# Designing an antibody Fv against YpeA

The target was YpeA, an acetyltransferase from Escherichia coli. The modelled binding site was mostly helical, with neighbouring strand and loop residues, and mixed exposed hydrophobic side chains with several glutamates.

Target sequence: MEIRVFRQEDFEEVITLWERCDLLRPWNDPEMDIERKMNHDVSLFLVAEVNGDVVGTVMGGYDGHRGSAYYLGVHPEFRGRGIANALLNRLEKKLIARGCPKIQINVPEDNDMVLGMYERLGYEHADVLSLGKRLIEDEEY

Starting Fv: VH: QVQLVQSGAEVKKPGASVKVSCKAFGYIFIYDPMHWVRQAPGQGLEWVGWIDPENGDTNYAQKFQGRVTMTRDTSISTAYMELSRLRSDDTAVYYCARNYMGWGAMDIWGQGTMVTVSS VL: DIQMTQSPSSVSASVGDRVTIACRASESVRFFLNWYQQRPGKAPQLLIYAASNLLSGVPSRFSGSGSGTDFTLTINSLQPEDFATYYCQQVGKSPQTFGGGTKLEIK

The two are predicted to dock like this:
């Protein structure tokens, strides 16, 4: 297993992986999300590769204040091998190297397994409300 | 400002090797992949491969697999391309070029290094 | 490997003319197509990335269009500095490949 930065040649394979991981939503166009990331900074957009195949992703970010992670996913046939942990550990190291003091993650309320994973990695519940506002409408995917 | 400075022209005999250097200035060297592209006299552009300076990973065009080696020294922000078992048809200008963001385009190019292979 | 076919291989034009250069990929590269300008004796310079996005500092008389297999670079109102060789490049699949070039000559 190798963890590396996303390359443009991975574009379609990553979207296919996100479909397999049930990470796609009708209000977010995954092609547009990758294009926006490619126009911003891909150095924190990580993929896990096994035998030449992309089997995991994390779309990491740093806005100068906080780190973030989106689109964390591992191919169903490759789960249980520590790939998600490896992706997050690499992202955290890269964020630390940039001087990022804290990473913040949003996790769906009903995903106890993912919450448990983050807790084992030292993540704590933030006593805040998360509010969002759509600024640009994507075409429905 | 941001620039790539390459080593000087080289004249080699068939069967020899050449190593071209490319020193980066004005940006963080390990953040962007480095491409190598060549151009034979009067001909078009040909992609040789790229290196990720952070970890040293490489991707070579199949045509050069087994003859090209790309390396880097992050302490001096320098990428290298070595081409072995030189032939007369390896005569070209060799460019290094920086990868533009996540797009695989090449926004900053070195000045080029002429490599002449002749008997 | 994806073959990139540029046409025409050369074109003669006058200052003020509109010129269109075509690039065709042997299979789809989606929008992963770049355009470069190369003046004699100089390194190439990036003009357009992702088929249609002008690099900052490139004059607005340059435009790119297309997706999939068929792409076009257009120069509206040629200037003296535009006489150069132009290359397309696909980056959708490794190995990255360039078109054969289009030489734009004054006349």

Nothing was measured in a lab: the structures were predicted, and each effect was judged from the computed interface. H: and L: mark the binder's heavy and light chains, and unprefixed residues belong to YpeA. Numbering is sequential along each chain, not an antibody scheme.

## 1. L:p.Phe31Lys

In CDR-L1, L:Phe31 lay against Phe11 and Glu35. Predicted engagement of the target persisted essentially unchanged with lysine, and the starting design stayed. L:Lys31 formed a salt bridge with Glu35, which plausibly offset the lost ring packing.

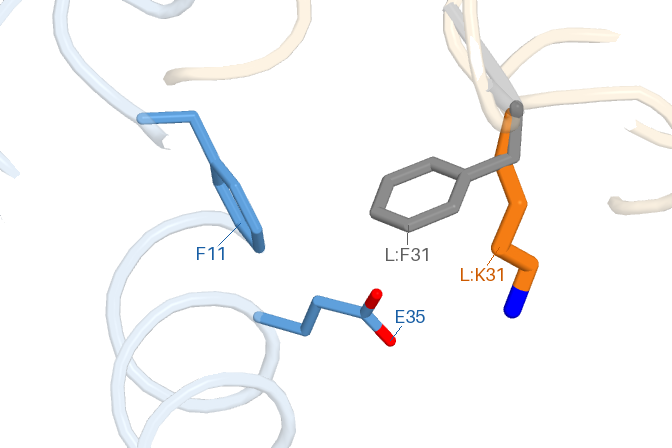
L:p.Phe31Lys beside Phe11 and Glu35, with the old side chain gray, the new one orange and target residues blue. In every panel, a dashed line is a polar contact in that particular model; some don't hold up in repeat predictions, and the text doesn't count them.

## 2. H:p.Tyr31Glu, H:p.Met101Gln, L:p.Phe31Ile, L:p.Lys93Arg

H:Met101 in CDR-H3 rested on Asn39 and His40, and L:Phe31 on Phe11 and Glu35. H:Tyr31 only grazed Arg98, as L:Lys93 did Glu9. This variant's predicted grip was far looser than before, and it was dropped. With no reliable pose, contacts could not show which mutation mattered.

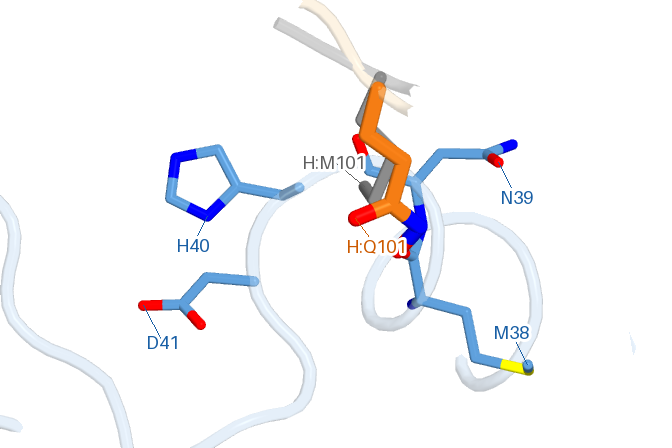
H:p.Met101Gln near Met38, Asn39 and His40, with the old binder overlaid on the new pose.

## 3. L:p.Gln96Leu

L:Gln96 in CDR-L3 brushed Gln8 and Glu9. Given leucine, the variant was expected to roughly equal the starting design in binding, and was not kept. Leucine made equally faint contact, suggesting that the amide had contributed little. Elsewhere, H:Met101 lost its packing against His40.

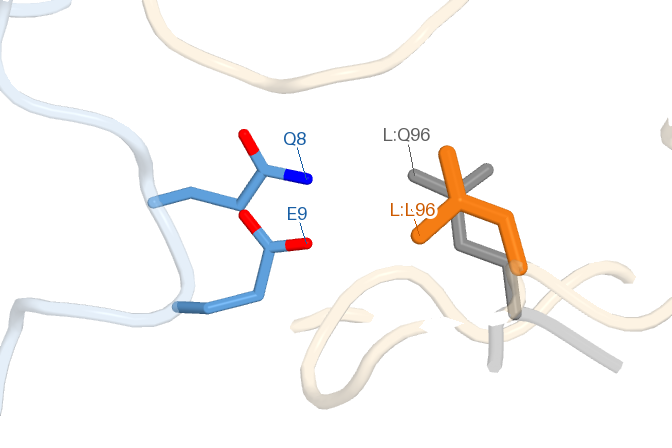
L:p.Gln96Leu beside Gln8 and Glu9.

## 4. H:p.Met101Asn, H:p.Trp103Gln, L:p.Arg30His, L:p.Tyr49Asn

H:Met101 contacted Asn39 and His40. H:Trp103 covered Glu35, Met38 and Asn39, hydrogen bonding to Asn39 and the Met38 backbone. L:Arg30 lay along Phe11 and Glu12 and formed salt bridges with Glu12 and Glu31, while framework L:Tyr49 skimmed Asn39.

The variant was predicted to bind far less strongly and was discarded. Its placement was uncertain, but removing a broad ring and two salt bridges together was a plausible cause.

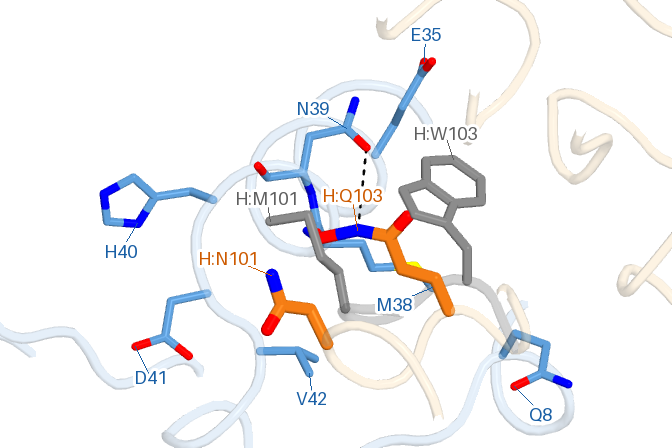
H:p.Trp103Gln and H:p.Met101Asn near Glu35, Met38, Asn39 and His40.

## 5. H:p.Trp50Ile, H:p.Met101Asn, L:p.Phe32Ile, L:p.Lys93Asn

H:Trp50 in CDR-H2 leaned on Arg7, H:Met101 on Asn39 and His40, and L:Phe32 on Gln8, Phe11 and Met38. L:Lys93 scarcely reached Glu9. The model expected binding to fall steeply, so the starting design stayed. No dependable pose emerged. The isoleucines may have covered too little of the surface left by the rings, though neither was tested alone.

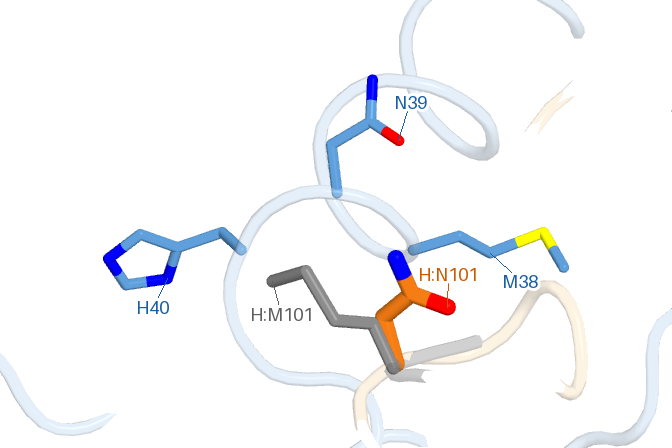
H:p.Met101Asn beside Met38, Asn39 and His40.

## 6. L:p.Phe31Asn, L:p.Phe32Asp, L:p.Tyr49Gln

The two CDR-L1 phenylalanines together covered Gln8, Phe11, Glu35 and Met38, and L:Tyr49 grazed Asn39. After these mutations, the binder was predicted to bind much more loosely, and none was kept. The model could not place it reliably. Small polar residues, especially aspartate, probably suited a hydrophobic patch bordered by glutamates poorly.

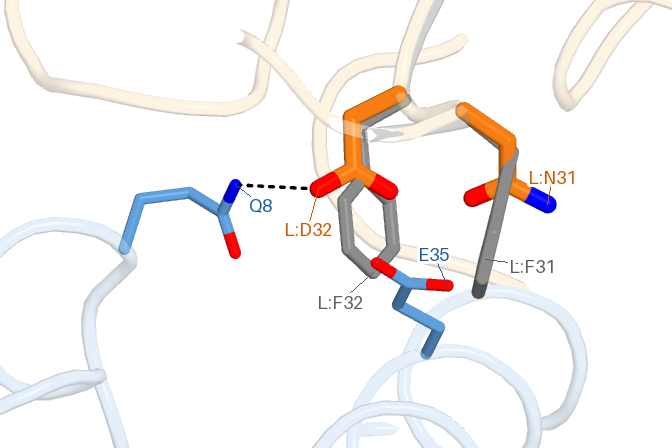
L:p.Phe32Asp and L:p.Phe31Asn with Gln8 and Glu35, the old binder overlaid on the new pose.

## 7. H:p.Pro33Leu, L:p.Phe31Lys, L:p.Val91Thr, L:p.Gly92Leu

H:Pro33 in CDR-H1 had no stable target contact, and L:Phe31 lay against Phe11 and Glu35. In CDR-L3, L:Val91 met Gln8 through packing and a backbone hydrogen bond, while L:Gly92 brushed Glu9. Predicted engagement intensified greatly, and this became the best design so far.

H:Leu33 packed against Arg7, and L:Lys31 paired with Glu35. L:Thr91 kept only the backbone bond, and L:Leu92 lightly touched Gln8, Glu9, Phe11 and Glu12. CDR-H2 gained a salt bridge from H:Asp52 to Arg7 and hydrogen bonds from H:Trp50 to Glu9 and H:Asn55 to Glu2. Better seating around Arg7 may have explained the gain, but no single mutation could be credited, and the lysine alone had been neutral.

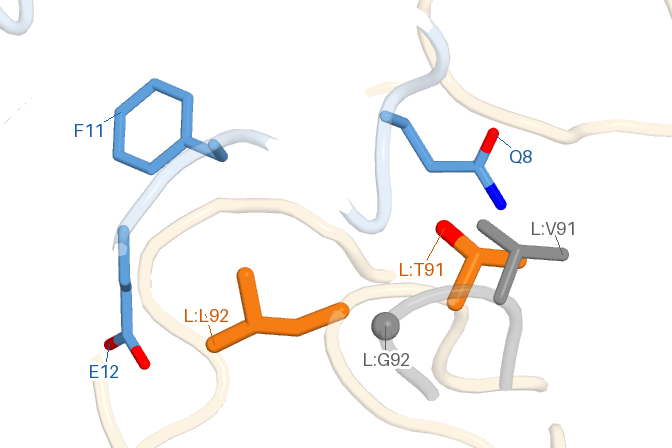
L:p.Val91Thr and L:p.Gly92Leu beside Gln8, Phe11 and Glu12.

## 8. L:p.Gln96Leu

In variant 7, L:Gln96 still only skimmed Gln8 and Glu9. With leucine, the modelled grip was no appreciably tighter or looser, so variant 7 stayed. L:Leu96 now packed against Glu9 and L:Ser94 hydrogen bonded to it, but these contacts apparently added little.

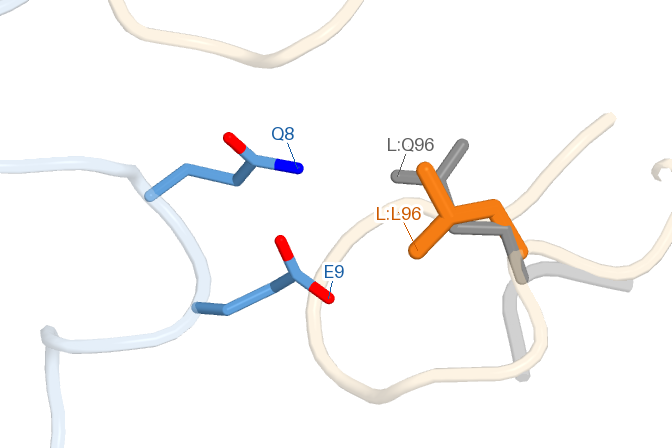
L:p.Gln96Leu with Gln8 and Glu9.

## 9. H:p.Tyr31Glu, L:p.Val29Ile, L:p.Gln96Leu

Neither H:Tyr31 nor L:Val29 consistently touched the target, and L:Gln96 grazed Gln8 and Glu9. The variant was expected to slightly surpass the best design so far in binding, and all three mutations were carried forward. Of the three, only L:Leu96 made steady contact, against Glu9. Since it had been neutral alone, the contacts did not explain the small gain.

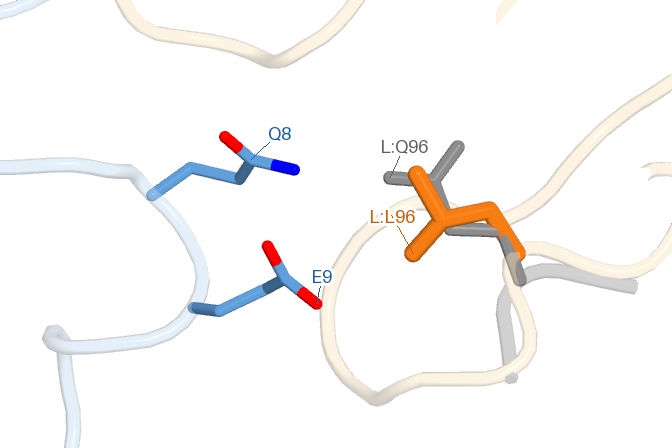
L:p.Gln96Leu next to Gln8 and Glu9.

## 10. H:p.Met101His, H:p.Gly102Met, L:p.Lys31Arg

H:Met101 rested on Asn39, H:Gly102 shared a backbone-to-backbone hydrogen bond with Met38, and L:Lys31 paired with Glu35. The variant was predicted to bind less strongly than variant 9 and was dropped.

H:His101 lay against Val42, H:Met102 merely brushed Met38, and L:Arg31 kept the salt bridge. L:Arg30 exchanged its Glu12 bridge for one with Glu35, and L:Asn53 lost a hydrogen bond to Asn39. Losing the backbone bond was one plausible cause among several.

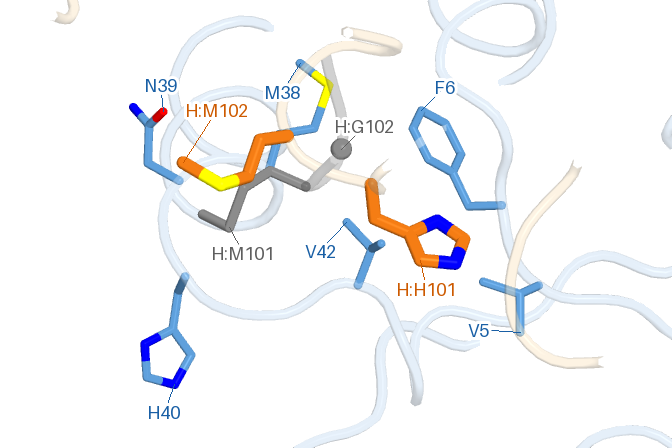
H:p.Met101His and H:p.Gly102Met near Met38, Asn39 and Val42.

## 11. L:p.Arg30Tyr

L:Arg30 lay against Phe11 and formed salt bridges with Glu12 and Glu31. For tyrosine, the model expected binding to rise, making this the best design so far. L:Tyr30 packed against all three residues and hydrogen bonded to Glu12. Exposed salt bridges compete with water, so broader packing with one polar bond was probably worth more here.

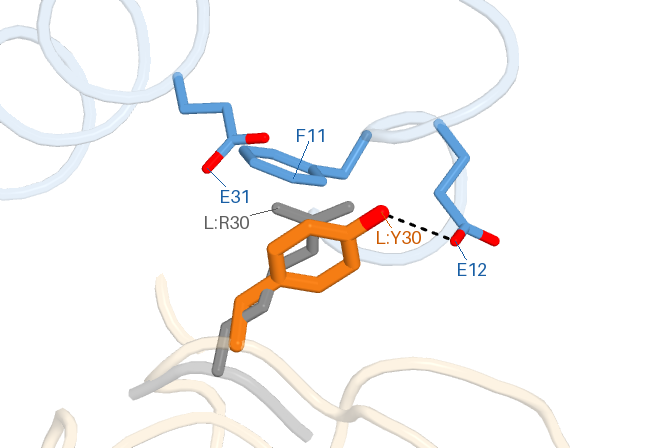
L:p.Arg30Tyr beside Phe11, Glu12 and Glu31.

## 12. H:p.Gly102Ile, L:p.Tyr30Arg, L:p.Phe32Gln

H:Gly102 bonded to the Met38 backbone, L:Tyr30 covered Phe11, Glu12 and Glu31, and L:Phe32 met Gln8, Phe11 and Met38. After these mutations, predicted binding was far looser, and variant 11 stayed. The pose was too uncertain to read. Restoring arginine undid an earlier gain, and the other mutations may have disturbed the fit around Met38.

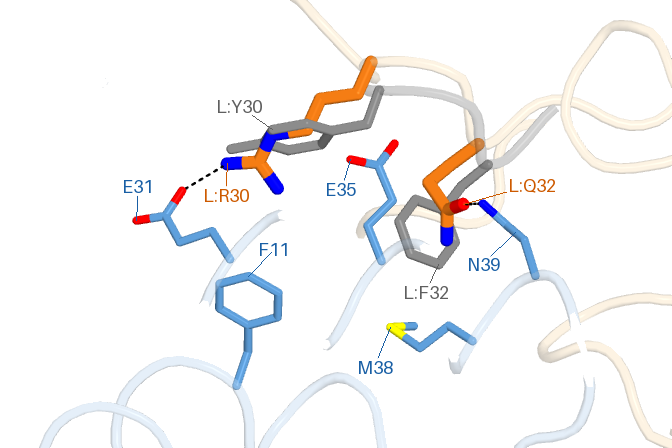
L:p.Tyr30Arg and L:p.Phe32Gln near Phe11, Glu31 and Met38, with the old binder overlaid on the new pose.

## 13. H:p.Trp50Gln

H:Trp50 leaned on Arg7 and hydrogen bonded to Glu9. Predicted engagement waned with glutamine, so tryptophan was retained. H:Gln50 preserved the hydrogen bond but not the packing. The salt bridge from H:Asp57 to Arg7, the H:Gly102 backbone bond and the packing of L:Leu96 against Glu9 also disappeared, suggesting that the ring helped position the wider interface.

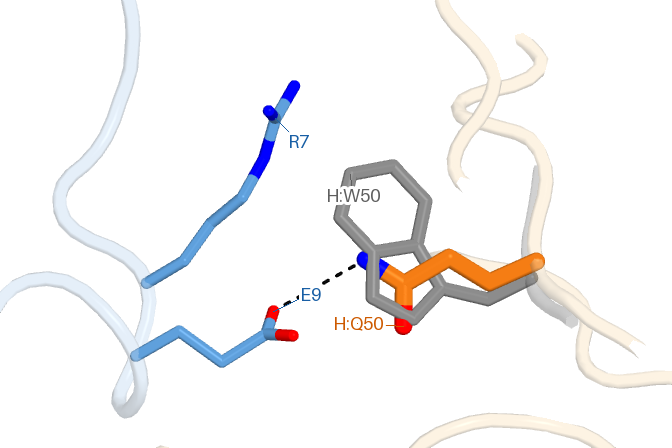
H:p.Trp50Gln beside Arg7 and Glu9.

## 14. H:p.Gly102Ile

H:Gly102 held Met38 backbone to backbone. Given isoleucine, the variant was expected to fall far short of the best design so far in binding, and was discarded. H:Ile102 contacted Phe6, Arg7, Met38 and Val42, but the backbone bond vanished. H:Met101 and H:Trp103 stopped packing against Asn39, as did L:Leu96 against Glu9. Like methionine earlier, the bulky side chain probably kept the loop's backbone from approaching closely.

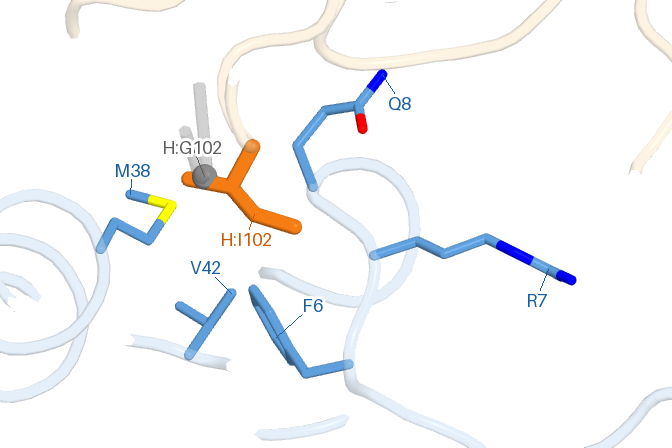
H:p.Gly102Ile among Phe6, Arg7, Met38 and Val42.

## 15. H:p.Met101Asn, L:p.Leu92Asn, L:p.Leu96Asn

H:Met101 rested on Asn39, L:Leu92 by now on Phe11, and L:Leu96 on Glu9. The variant was computed to bind far less strongly and was dropped. H:Asn101 only grazed Met38 and Val42, L:Asn92 had no stable contact, and L:Asn96 skimmed Gln8. H:Trp50 and H:Asn59 lost their hydrogen bonds to Glu9. New salt bridges from H:Glu31 to Arg98 and H:Glu54 to Arg90 suggested a shifted pose that did not repay the lost packing.

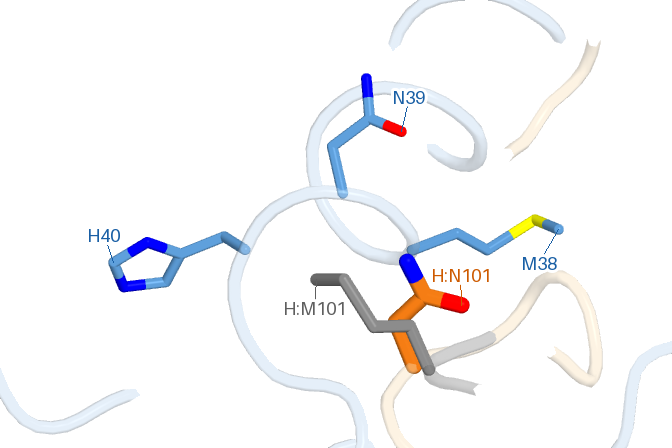
H:p.Met101Asn near Met38, Asn39 and His40.

## The final design

Variant 11 was best overall, with a confidently modelled interface and far better predicted binding than the start. It carried H:p.Tyr31Glu, H:p.Pro33Leu, L:p.Val29Ile, L:p.Arg30Tyr, L:p.Phe31Lys, L:p.Val91Thr, L:p.Gly92Leu and L:p.Gln96Leu.

Final Fv: VH: QVQLVQSGAEVKKPGASVKVSCKAFGYIFIEDLMHWVRQAPGQGLEWVGWIDPENGDTNYAQKFQGRVTMTRDTSISTAYMELSRLRSDDTAVYYCARNYMGWGAMDIWGQGTMVTVSS VL: DIQMTQSPSSVSASVGDRVTIACRASESIYKFLNWYQQRPGKAPQLLIYAASNLLSGVPSRFSGSGSGTDFTLTINSLQPEDFATYYCQQTLKSPLTFGGGTKLEIK

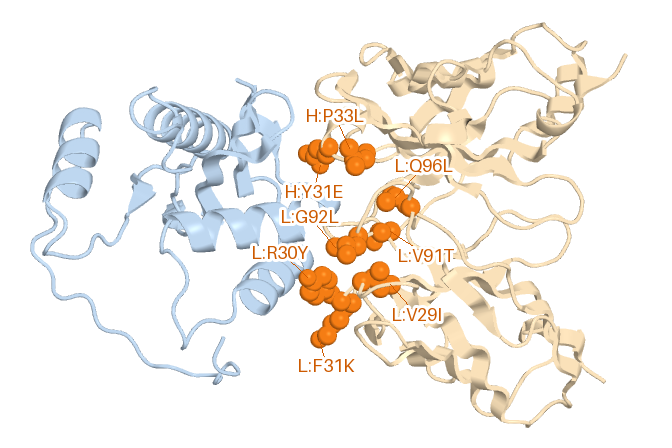
The final complex, with YpeA pale blue, the binder pale orange and side chains that differ from the start as orange spheres.

## What YpeA wants from a binder

Single mutations gave the clearest evidence. The predictions favored glycine at H:102 for the backbone bond to Met38, tryptophan at H:50 against Arg7 and Glu9, and tyrosine over arginine at L:30 against Phe11, Glu12 and Glu31. Beside Glu35, L:31 accepted phenylalanine or lysine.

With less certainty, because these positions changed only in groups, the predictions favored large hydrophobic side chains at H:Met101, H:Trp103 and L:Phe32, spanning Phe11, Met38 and Asn39. They also favored the combination that put H:Leu33 against Arg7 and L:Leu92 near Phe11. Polar contacts completed the modelled interface: H:Asp52 and H:Asp57 paired with Arg7, L:Lys93 paired with Glu12, and the L:Thr91 backbone bonded to Gln8.

The predictions argued against bulk at H:102, even when it added contacts, and against replacing several packing residues at once with smaller or polar ones.